Researcher: The target is 5-amino-6-(5-phosphoribosylamino)uracil reductase from Actinomycetes: MRRLLPEPGDGLTTEDVVEAYRLPPGRNLRVNFIASPDGSTTVAGKSRGLQMPGDLLVFRTLRALGDAILVGAGTAAAEGYGPMEDDPVVVRLREDLGRPATAPIVVVSRRASVPVDTRLIGGRAPSILVTCEAADPQRRAALAAAGLEVLVCGEDNVDLPLAQDRLAERGIEQLTCEGGPQLLHSALVAGVVDELDLSISPWLVGGHEVRLLPDVPLLAPSRLGLTSLLEEDGMLFVRYAIARN

The starting binder is a nanobody: EVQLVESGGGVVQPGGSLRLSCAASGFTFRNNYMYWYRQAAGIERELIASIVNGRTTEYADSVKGRFTISRDNSENTMYLQMNSLRAEDTGLYYCVKVTYDFDSPSADEFRYHWGQGTLVTVSS

The two are predicted to dock like this:
């Protein structure tokens, strides 16, 4: 791994990569996505088709640094999410940083559609479901009884600013959002995203793969501020600060 | 059931003003994602204004400074005040509600709820 910005460096250790992504204290919501140069986020419907060893290091680093992972229920199901300790490298990295060994997975679902037998329940840190009043109350109760902490934020839609406040009350201030496109779009429009961490995988994919954002334009294009650039094996790891209006 | 009914369209001369209304029912209006779209003949629908979480407003460059979106939660109504109208503002204006569904990983389809539209004609 080498750094190109803010200042050149070669042979970055894992500790150097951690420092490249460390945030100052306080609330932050950042989004970590992988894409091809032609704008695809998947190959045959899976983001794994774009992954390389450097992306795994960055993905693990972000999981080690965050207070929780934020993800849409559909992405969690499609990618087979389990508790954070499914990856012992992340657990070790967190312990080396003097942090709790695991952190919650925060799953966002408008309809509380997460299965009651989800792997997310069996973790050391209780996973959190963020939902809204539109979700069936019996579904919400069943998930709570199965072991999820249920946060009801909003009425007909999930209220992401309210959810962020409720998570902060629990000491969860630094969030890494791992997708998907609807959650990213909702968070951008709600004005709660501080940073985009983008891995650009050196493959051309083409076809009808999932894009980073859905086919709904942003009225005002978000100006991105480039703050960091790492490279390994032709893959670029970019940090973009997002200006808030 | 979500229902959106636009009104206030009509014929106006260039430089004139109109105020569009969108009466909403079947949902709690307060913390929703509400949009104005317009469609000129033979052209794709254009997103022109939004109000998000009851407070955050955005406008397309083509209408910025001339159009103002607002809402009245007690009447469950959204408004679009259109000033300094131009011939290119002619079209069918739609009120739209967007619902995010986080339960699908790869679907780009939002749940759109469209009004019937109200026609605005700017005639010189």
């Amino acid at each position: 791994m080498r750094r190109l910005l803010p200042e050149p460096g070669d042979g970055l250790t894992t500790e150097d990569v951690v420092e490249a992504y460390r945030l100052p204290p306080g609330r932050n919501l950042r989004v970590n996505f992988i894409a091809s140069p032609d704008g695809s986020t998947t190959v045959a419907g899976k983001s794994r088709g774009l992954q390389m060893p450097g992306d795994l290091l960055v993905f693990r680093t972000l999981r080690a640094l965050g207070d929780a992972i934020l993800v849409g229920a559909g992405t969690a199901a499609a990618e087979g999410y389990g508790p954070m300790e499914d990856d012992p490298v992340v657990v070790r990295l967190r312990e080396d940083l003097g942090r709790p060994a695991t952190a919650p997975i925060v799953v966002v679902s408008r309809r509380a559609s997460v299965p009651v037998d989800t792997r997310l329940i069996g973790g050391r840190a209780p996973s959190i479901l963020v939902t809204c009043e539109a979700a069936d109350p019996q579904r919400r109760a069943a998930l709570a009884a199965a072991g999820l902490e249920v946060l009801v934020c909003g009425e007909d839609n999930v209220d992401l600013p309210l959810a962020q406040d409720r998570l902060a009350e629990r000491g969860i201030e630094q969030l890494t959002c791992e997708g998907g496109p609807q959650l990213l779009h909702s968070a951008l429009v709600a004005g709660v995203v501080d940073e985009l961490d983008l891995s650009i995988s050196p493959w051309l994919v083409g076809g009808h793969e999932v894009r980073l954002l859905p086919d709904v334009p942003l009225l005002a294009p978000s100006r991105l501020g480039l703050t960091s650039l790492l490279e390994e094996d032709g893959m670029l790891f970019v940090r973009y600060a997002i200006a808030r209006n | 059931e979500v229902q959106l009914v636009e009104s206030g369209g009509g014929v106006v001369q260039p430089g004139g003003s109109l105020r569009l209304s969108c009466a909403a029912s079947g949902f709690t209006f307060r913390n929703n994602y509400m949009y104005w779209y317009r469609q000129a003949a033979g052209i794709e629908r254009e997103l022109i204004a939004s109000i998000v979480n009851g407070r955050t407003t955005e406008y397309a460059d083509s209408v910025k400074g001339r159009f103002t979106i607002s809402r009245d939660n007690s009447e469950n109504t959204m408004y679009l005040q259109m000033n300094s109208l131009r011939a290119e503002d002619t079209g069918l204006y739609y009120c739209v509600k967007v619902t995010y569904d986080f339960d699908s990983p790869s679907a780009d389809e939002f749940r759109y709820h469209w009004g019937q539209g109200t026609l605005v004609t700017v005639s010189s």

Where do they meet?

Modeller: Every structure and binding outcome here is computed, and none comes from an assay. Numbering is sequential along each chain, not an antibody scheme. The binder's CDR3 sets F102 among target V108, V158 and L183, with its flanking aspartates paired to target R111. CDR1 meets the target's acidic loop around D156, while CDR2 rests against target V189 and A190.

Researcher: Consider Y100S with F102L in CDR3. Y100 hydrogen-bonds to target N157 and H185, and F102 occupies that hydrophobic pocket. Does the pair raise, lower or preserve binding?

Modeller: It lowers predicted binding sharply. No reliable bound arrangement emerges, so the new contacts are unknown. Shrinking both aromatic side chains probably removes too much packing.

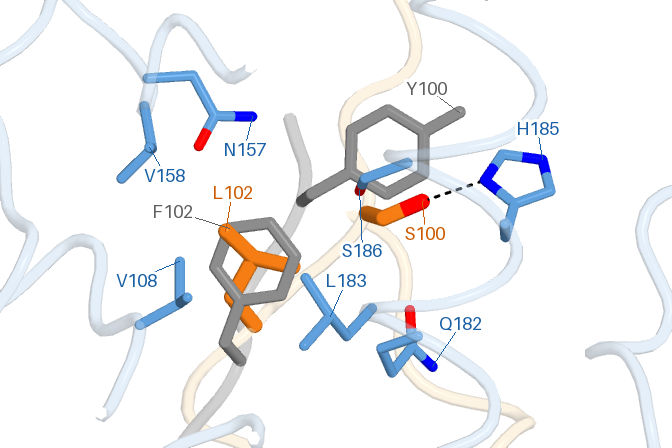
Y100S and F102L near target V108, L183 and H185, with old side chains gray, new ones orange and target residues blue. These views use one predicted model apiece and draw its polar contacts as dashes; the text counts only contacts that most of the models share.

Researcher: In CDR3, K97 forms a salt bridge with target D156, and T99 touches target R110. How does K97R with T99N compare with the start?

Modeller: Predicted affinity matches closely, so the start remains our template, the best design so far. N99 adds a hydrogen bond to target N157, but R97 sits near the like charge of target R110. These effects may cancel.

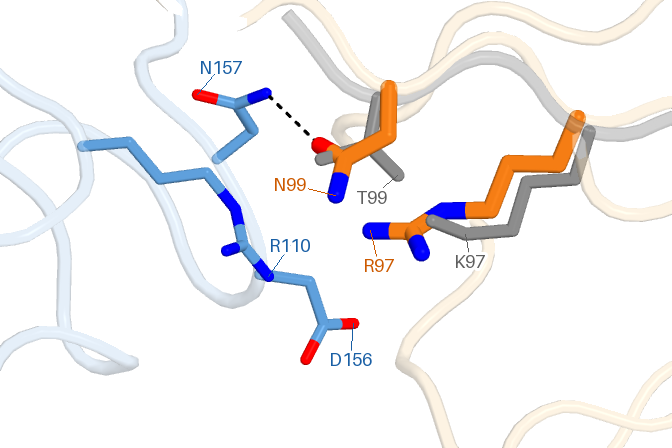
K97R and T99N beside target R110, D156 and N157.

Researcher: Does F102W with P105A reduce the binder's hold? F102 sits in the pocket, and P105, also in CDR3, rests on target G74 and A78.

Modeller: Yes, the predicted hold is reduced. W102 keeps the same partners, while A105 scarcely reaches the target helix. Losing proline's packing and rigidity could matter, but neither substitution is isolated.

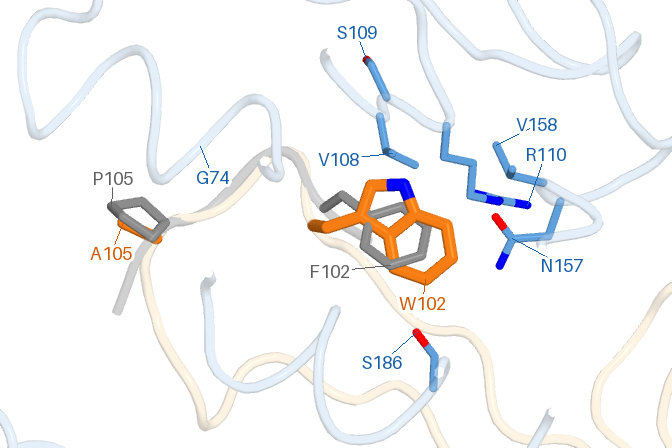
F102W and P105A with target G74, V108, V158 and S186.

Researcher: N31 in CDR1 grazes target N157 and D159, and F110 in CDR3 covers target Q182, H185, P214 and V216. Any binding benefit from N31D with F110M?

Modeller: No predicted benefit and no harm, so the template stays. D31 hydrogen-bonds to the backbone of target E155 and D156, though repulsion from E155 may offset that. M110 keeps the ring's partners except H185.

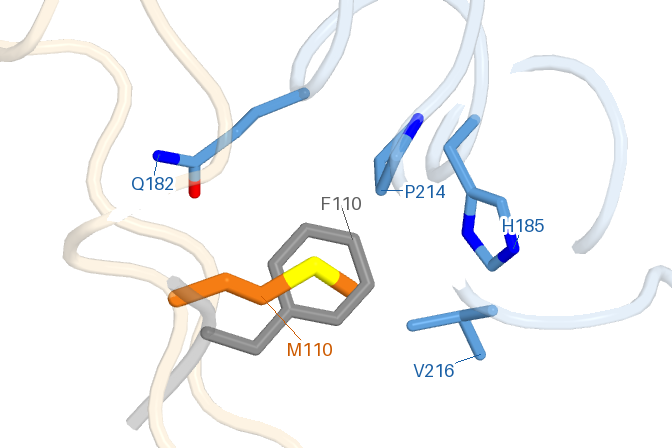
F110M against target Q182, H185, P214 and V216.

Researcher: N53 in CDR2 only brushes target P161 and A190, while F102 holds the pocket. Does the N53Q, F102W variant bind less well than the template?

Modeller: No, it is predicted to bind better and becomes the template. Q53 hydrogen-bonds to the backbone of target V158 and L160. W102 now also touches target L160 and hydrogen-bonds to target S186. Glutamine's reach and tryptophan's larger ring may both help, although tryptophan also appeared in a losing pair.

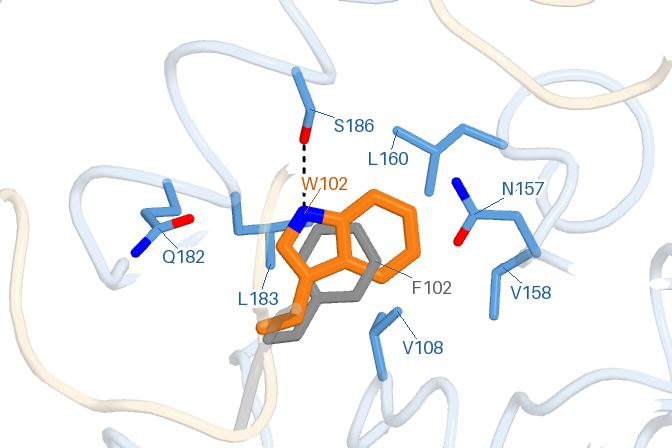
F102W among target V108, V158, L160, L183 and S186.

Researcher: T56 in CDR2 hydrogen-bonds to the backbone of target A190, and F110 now lies against target Q182 and V216. Could T56R with F110T cost some grip?

Modeller: No, the modelled grip tightens, and both carry forward. R56 trades that bond for contact with target G191. T110 still touches target V216 and hydrogen-bonds to Q182, whose amide may suit a small polar partner. Either substitution could be responsible.

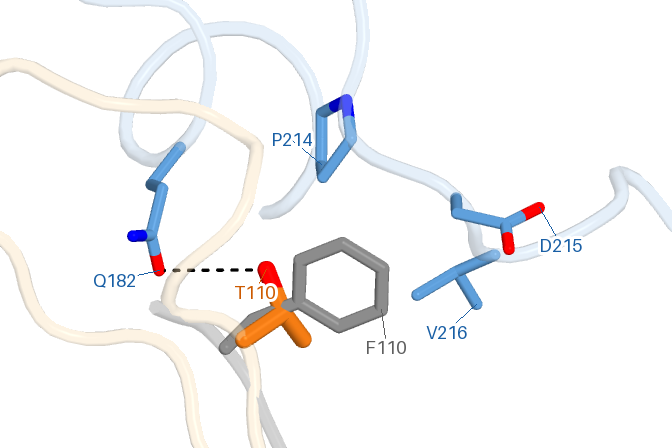
F110T near target Q182, P214, D215 and V216.

Researcher: Consider V52M in CDR2 with E109T in CDR3. V52 nestles against target V189 and A190, while E109 hardly meets target Q182. Does binding rise, fall or hold?

Modeller: Predicted binding falls steeply, with no dependable placement of the binder. Methionine may be too long for valine's space, but there are no contacts to confirm that.

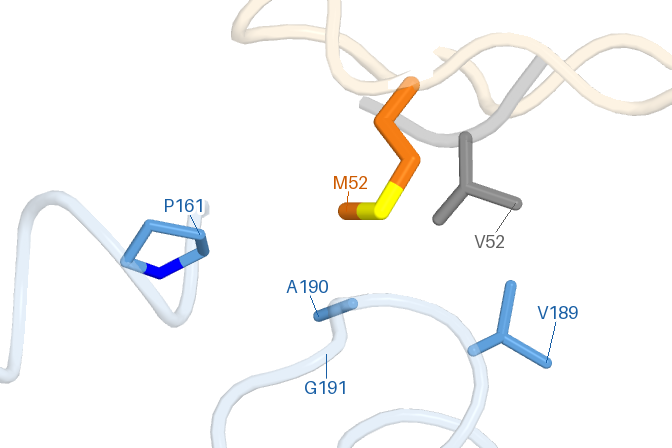
V52M beside target P161, V189, A190 and G191.

Researcher: Y33 in CDR1 lies on target S186 and V189, hydrogen-bonding to the S186 backbone. T99 now just skims target Q182. How does Y33F with T99E compare with the template?

Modeller: It outperforms the template in predicted affinity and replaces it. F33 keeps the packing without the hydroxyl, and E99 forms a salt bridge with target R110. That charge pairing is a plausible reason, though the substitutions come together.

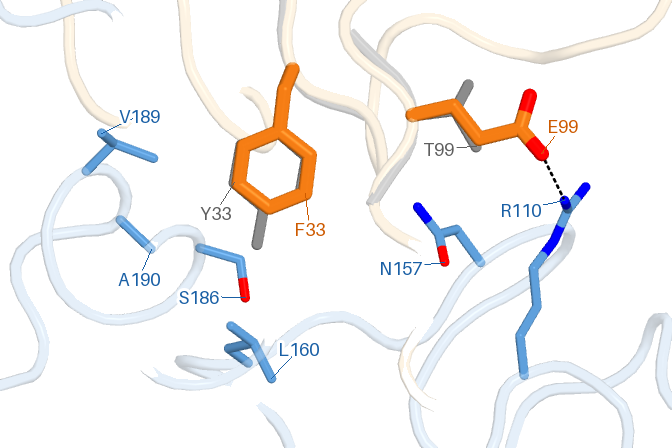
Y33F and T99E with target R110, S186 and V189.

Researcher: P105 still rests on target G74 and A78, and binder T110 hydrogen-bonds to target Q182. Does P105A with T110P weaken the hold?

Modeller: No, the computed hold is about the same, and neither is kept. A105 makes little contact, while P110 exchanges the hydrogen bond for packing against target Q182, P214 and V216. Packing gained there may balance packing lost at the helix.

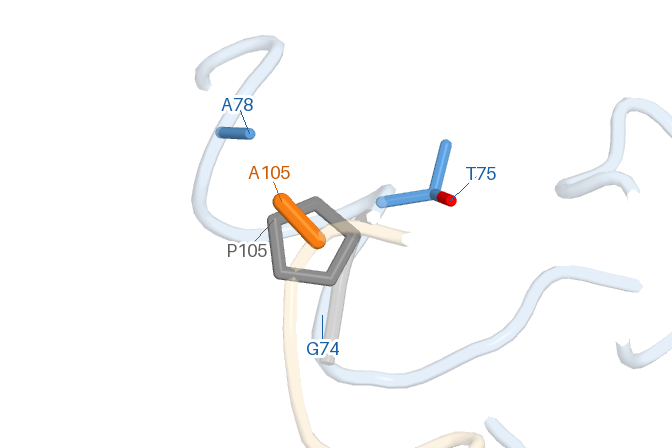
P105A facing target G74, T75 and A78.

Researcher: Any binding benefit from D101Y with T110A? In CDR3, D101 forms a salt bridge with target R111, and both its backbone and T110 hydrogen-bond to target Q182.

Modeller: None. The pair is a large predicted liability. Y101 finds no stable contact, A110 scarcely reaches target Q182, and binder D103 also loses its salt bridge to target R111. Disrupting this polar network is the likely cause.

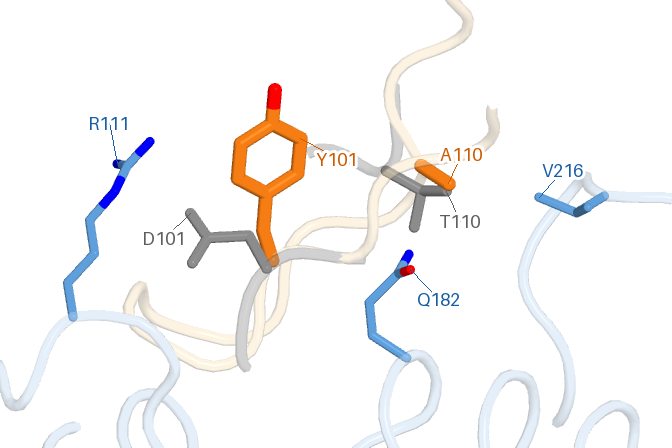
D101Y and T110A near target R111, Q182 and V216.

Researcher: N31 now hydrogen-bonds to the backbone of target E155 and D156, and P105 retains its helix contacts. Does the N31T, P105A variant bind less well?

Modeller: Yes, less well in the prediction. T31 bonds to target D156 and N157 but gives up asparagine's bonds to the target backbone, and A105 again makes only faint contact. Either loss could contribute.

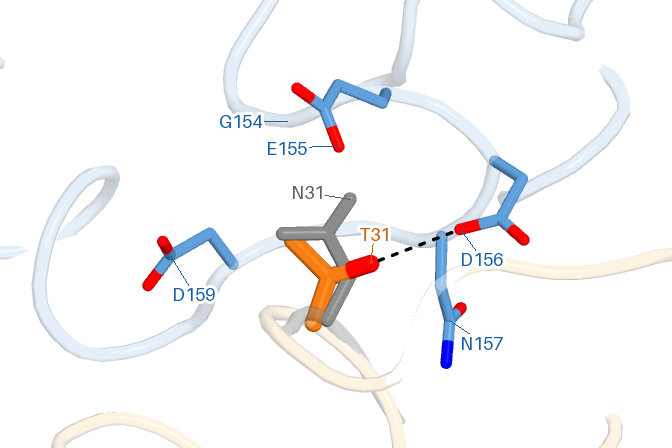
N31T along target G154, E155, D156, N157 and D159.

Researcher: Could D103S with Y112N, both in CDR3, cost some grip? D103 pairs with target R111 and hydrogen-bonds to target S109, S113 and the nearby backbone. Y112 bonds to the backbone of target D215.

Modeller: Yes, the predicted grip loosens greatly, leaving no trustworthy pose. A short, neutral serine probably cannot sustain aspartate's network, though losing the tyrosine may matter too.

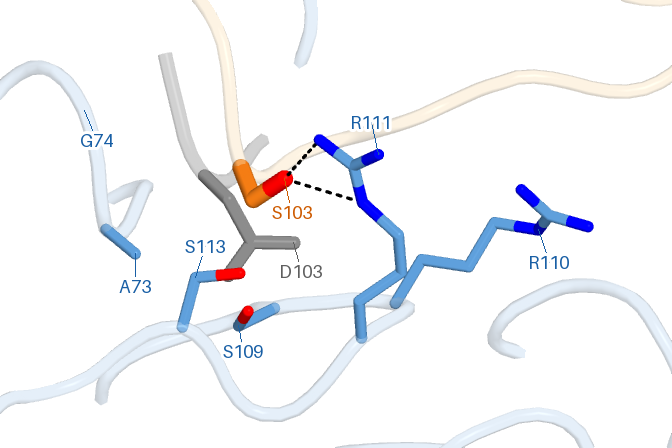
D103S with target S109, R110, R111 and S113.

Researcher: Consider T28I in CDR1 with S50L in CDR2. T28 hydrogen-bonds to target D156 through both side chain and backbone, and S50 grazes target L219. Is binding raised, lowered or preserved?

Modeller: Predicted binding is much lower. I28 touches target E155 and D156 but keeps only the backbone bond, while L50 gains little contact. The lost hydroxyl or leucine's bulk may hurt, but the contacts do not fully explain so large a drop.

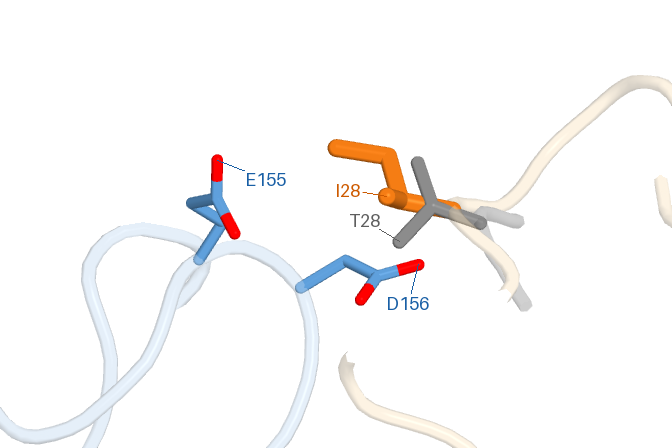
T28I beside target E155 and D156.

Researcher: In CDR3, S104 brushes target G74 and Q182, and the S106 backbone bonds to that glutamine. How does S104H with S106Y compare in affinity?

Modeller: It is predicted to fall short of the template. H104 hydrogen-bonds to target R111, and Y106 bonds to target E79 while touching target T42, A78 and V210. However, binder Y35 and L47 lose target P217, and binder V52 loses target A190. The bulkier loop may shift the binder.

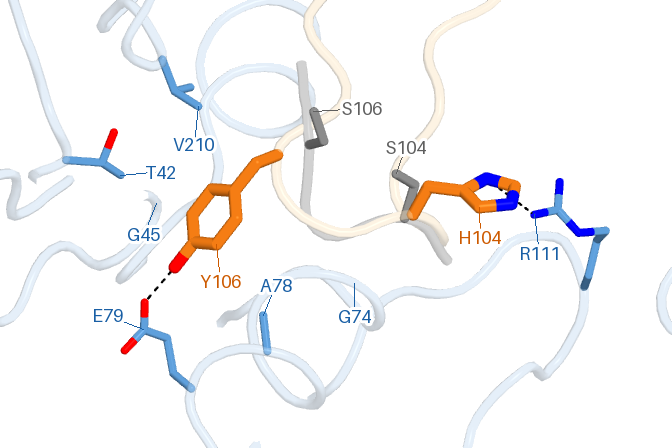
S104H and S106Y among target T42, A78, E79, R111 and V210.

Researcher: Which design is best overall?

Modeller: The one carrying Y33F, N53Q, T56R, T99E, F102W and F110T. It is predicted to bind far better than the start, with a confidently modelled interface: EVQLVESGGGVVQPGGSLRLSCAASGFTFRNNFMYWYRQAAGIERELIASIVQGRRTEYADSVKGRFTISRDNSENTMYLQMNSLRAEDTGLYYCVKVEYDWDSPSADETRYHWGQGTLVTVSS

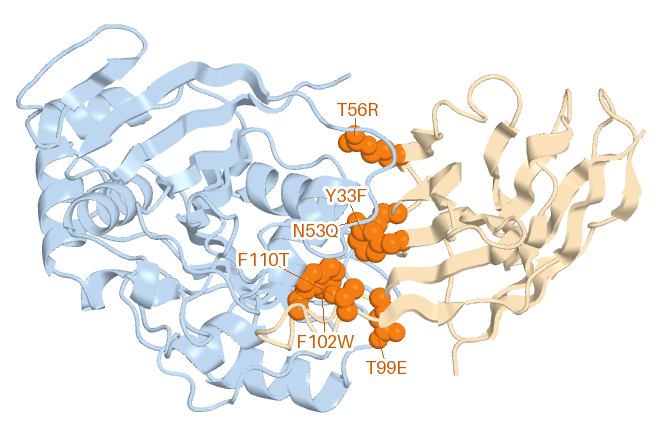
The whole final complex, target pale blue and binder pale orange, with side chains that differ from the start as orange spheres.

Researcher: What does this target want from a binder?

Modeller: The predictions favor a large aromatic at binder position 102, aromatic packing at 33 and 100, and acidic residues at 99, 101 and 103 facing target R110 and R111. Along the target's acidic loop they favor neutral hydrogen-bonding side chains: binder T28, N31, N32 and Q53. Binder V52 and P105 supply compact packing, while position 110 tolerates several side chains.

Because the substitutions come in pairs, individual roles remain inferences. Still, the predictions argue against shrinking the central aromatics, removing the aspartates that meet target R111, or adding bulk at binder positions 50, 52, 104 and 106, even when it creates new contacts.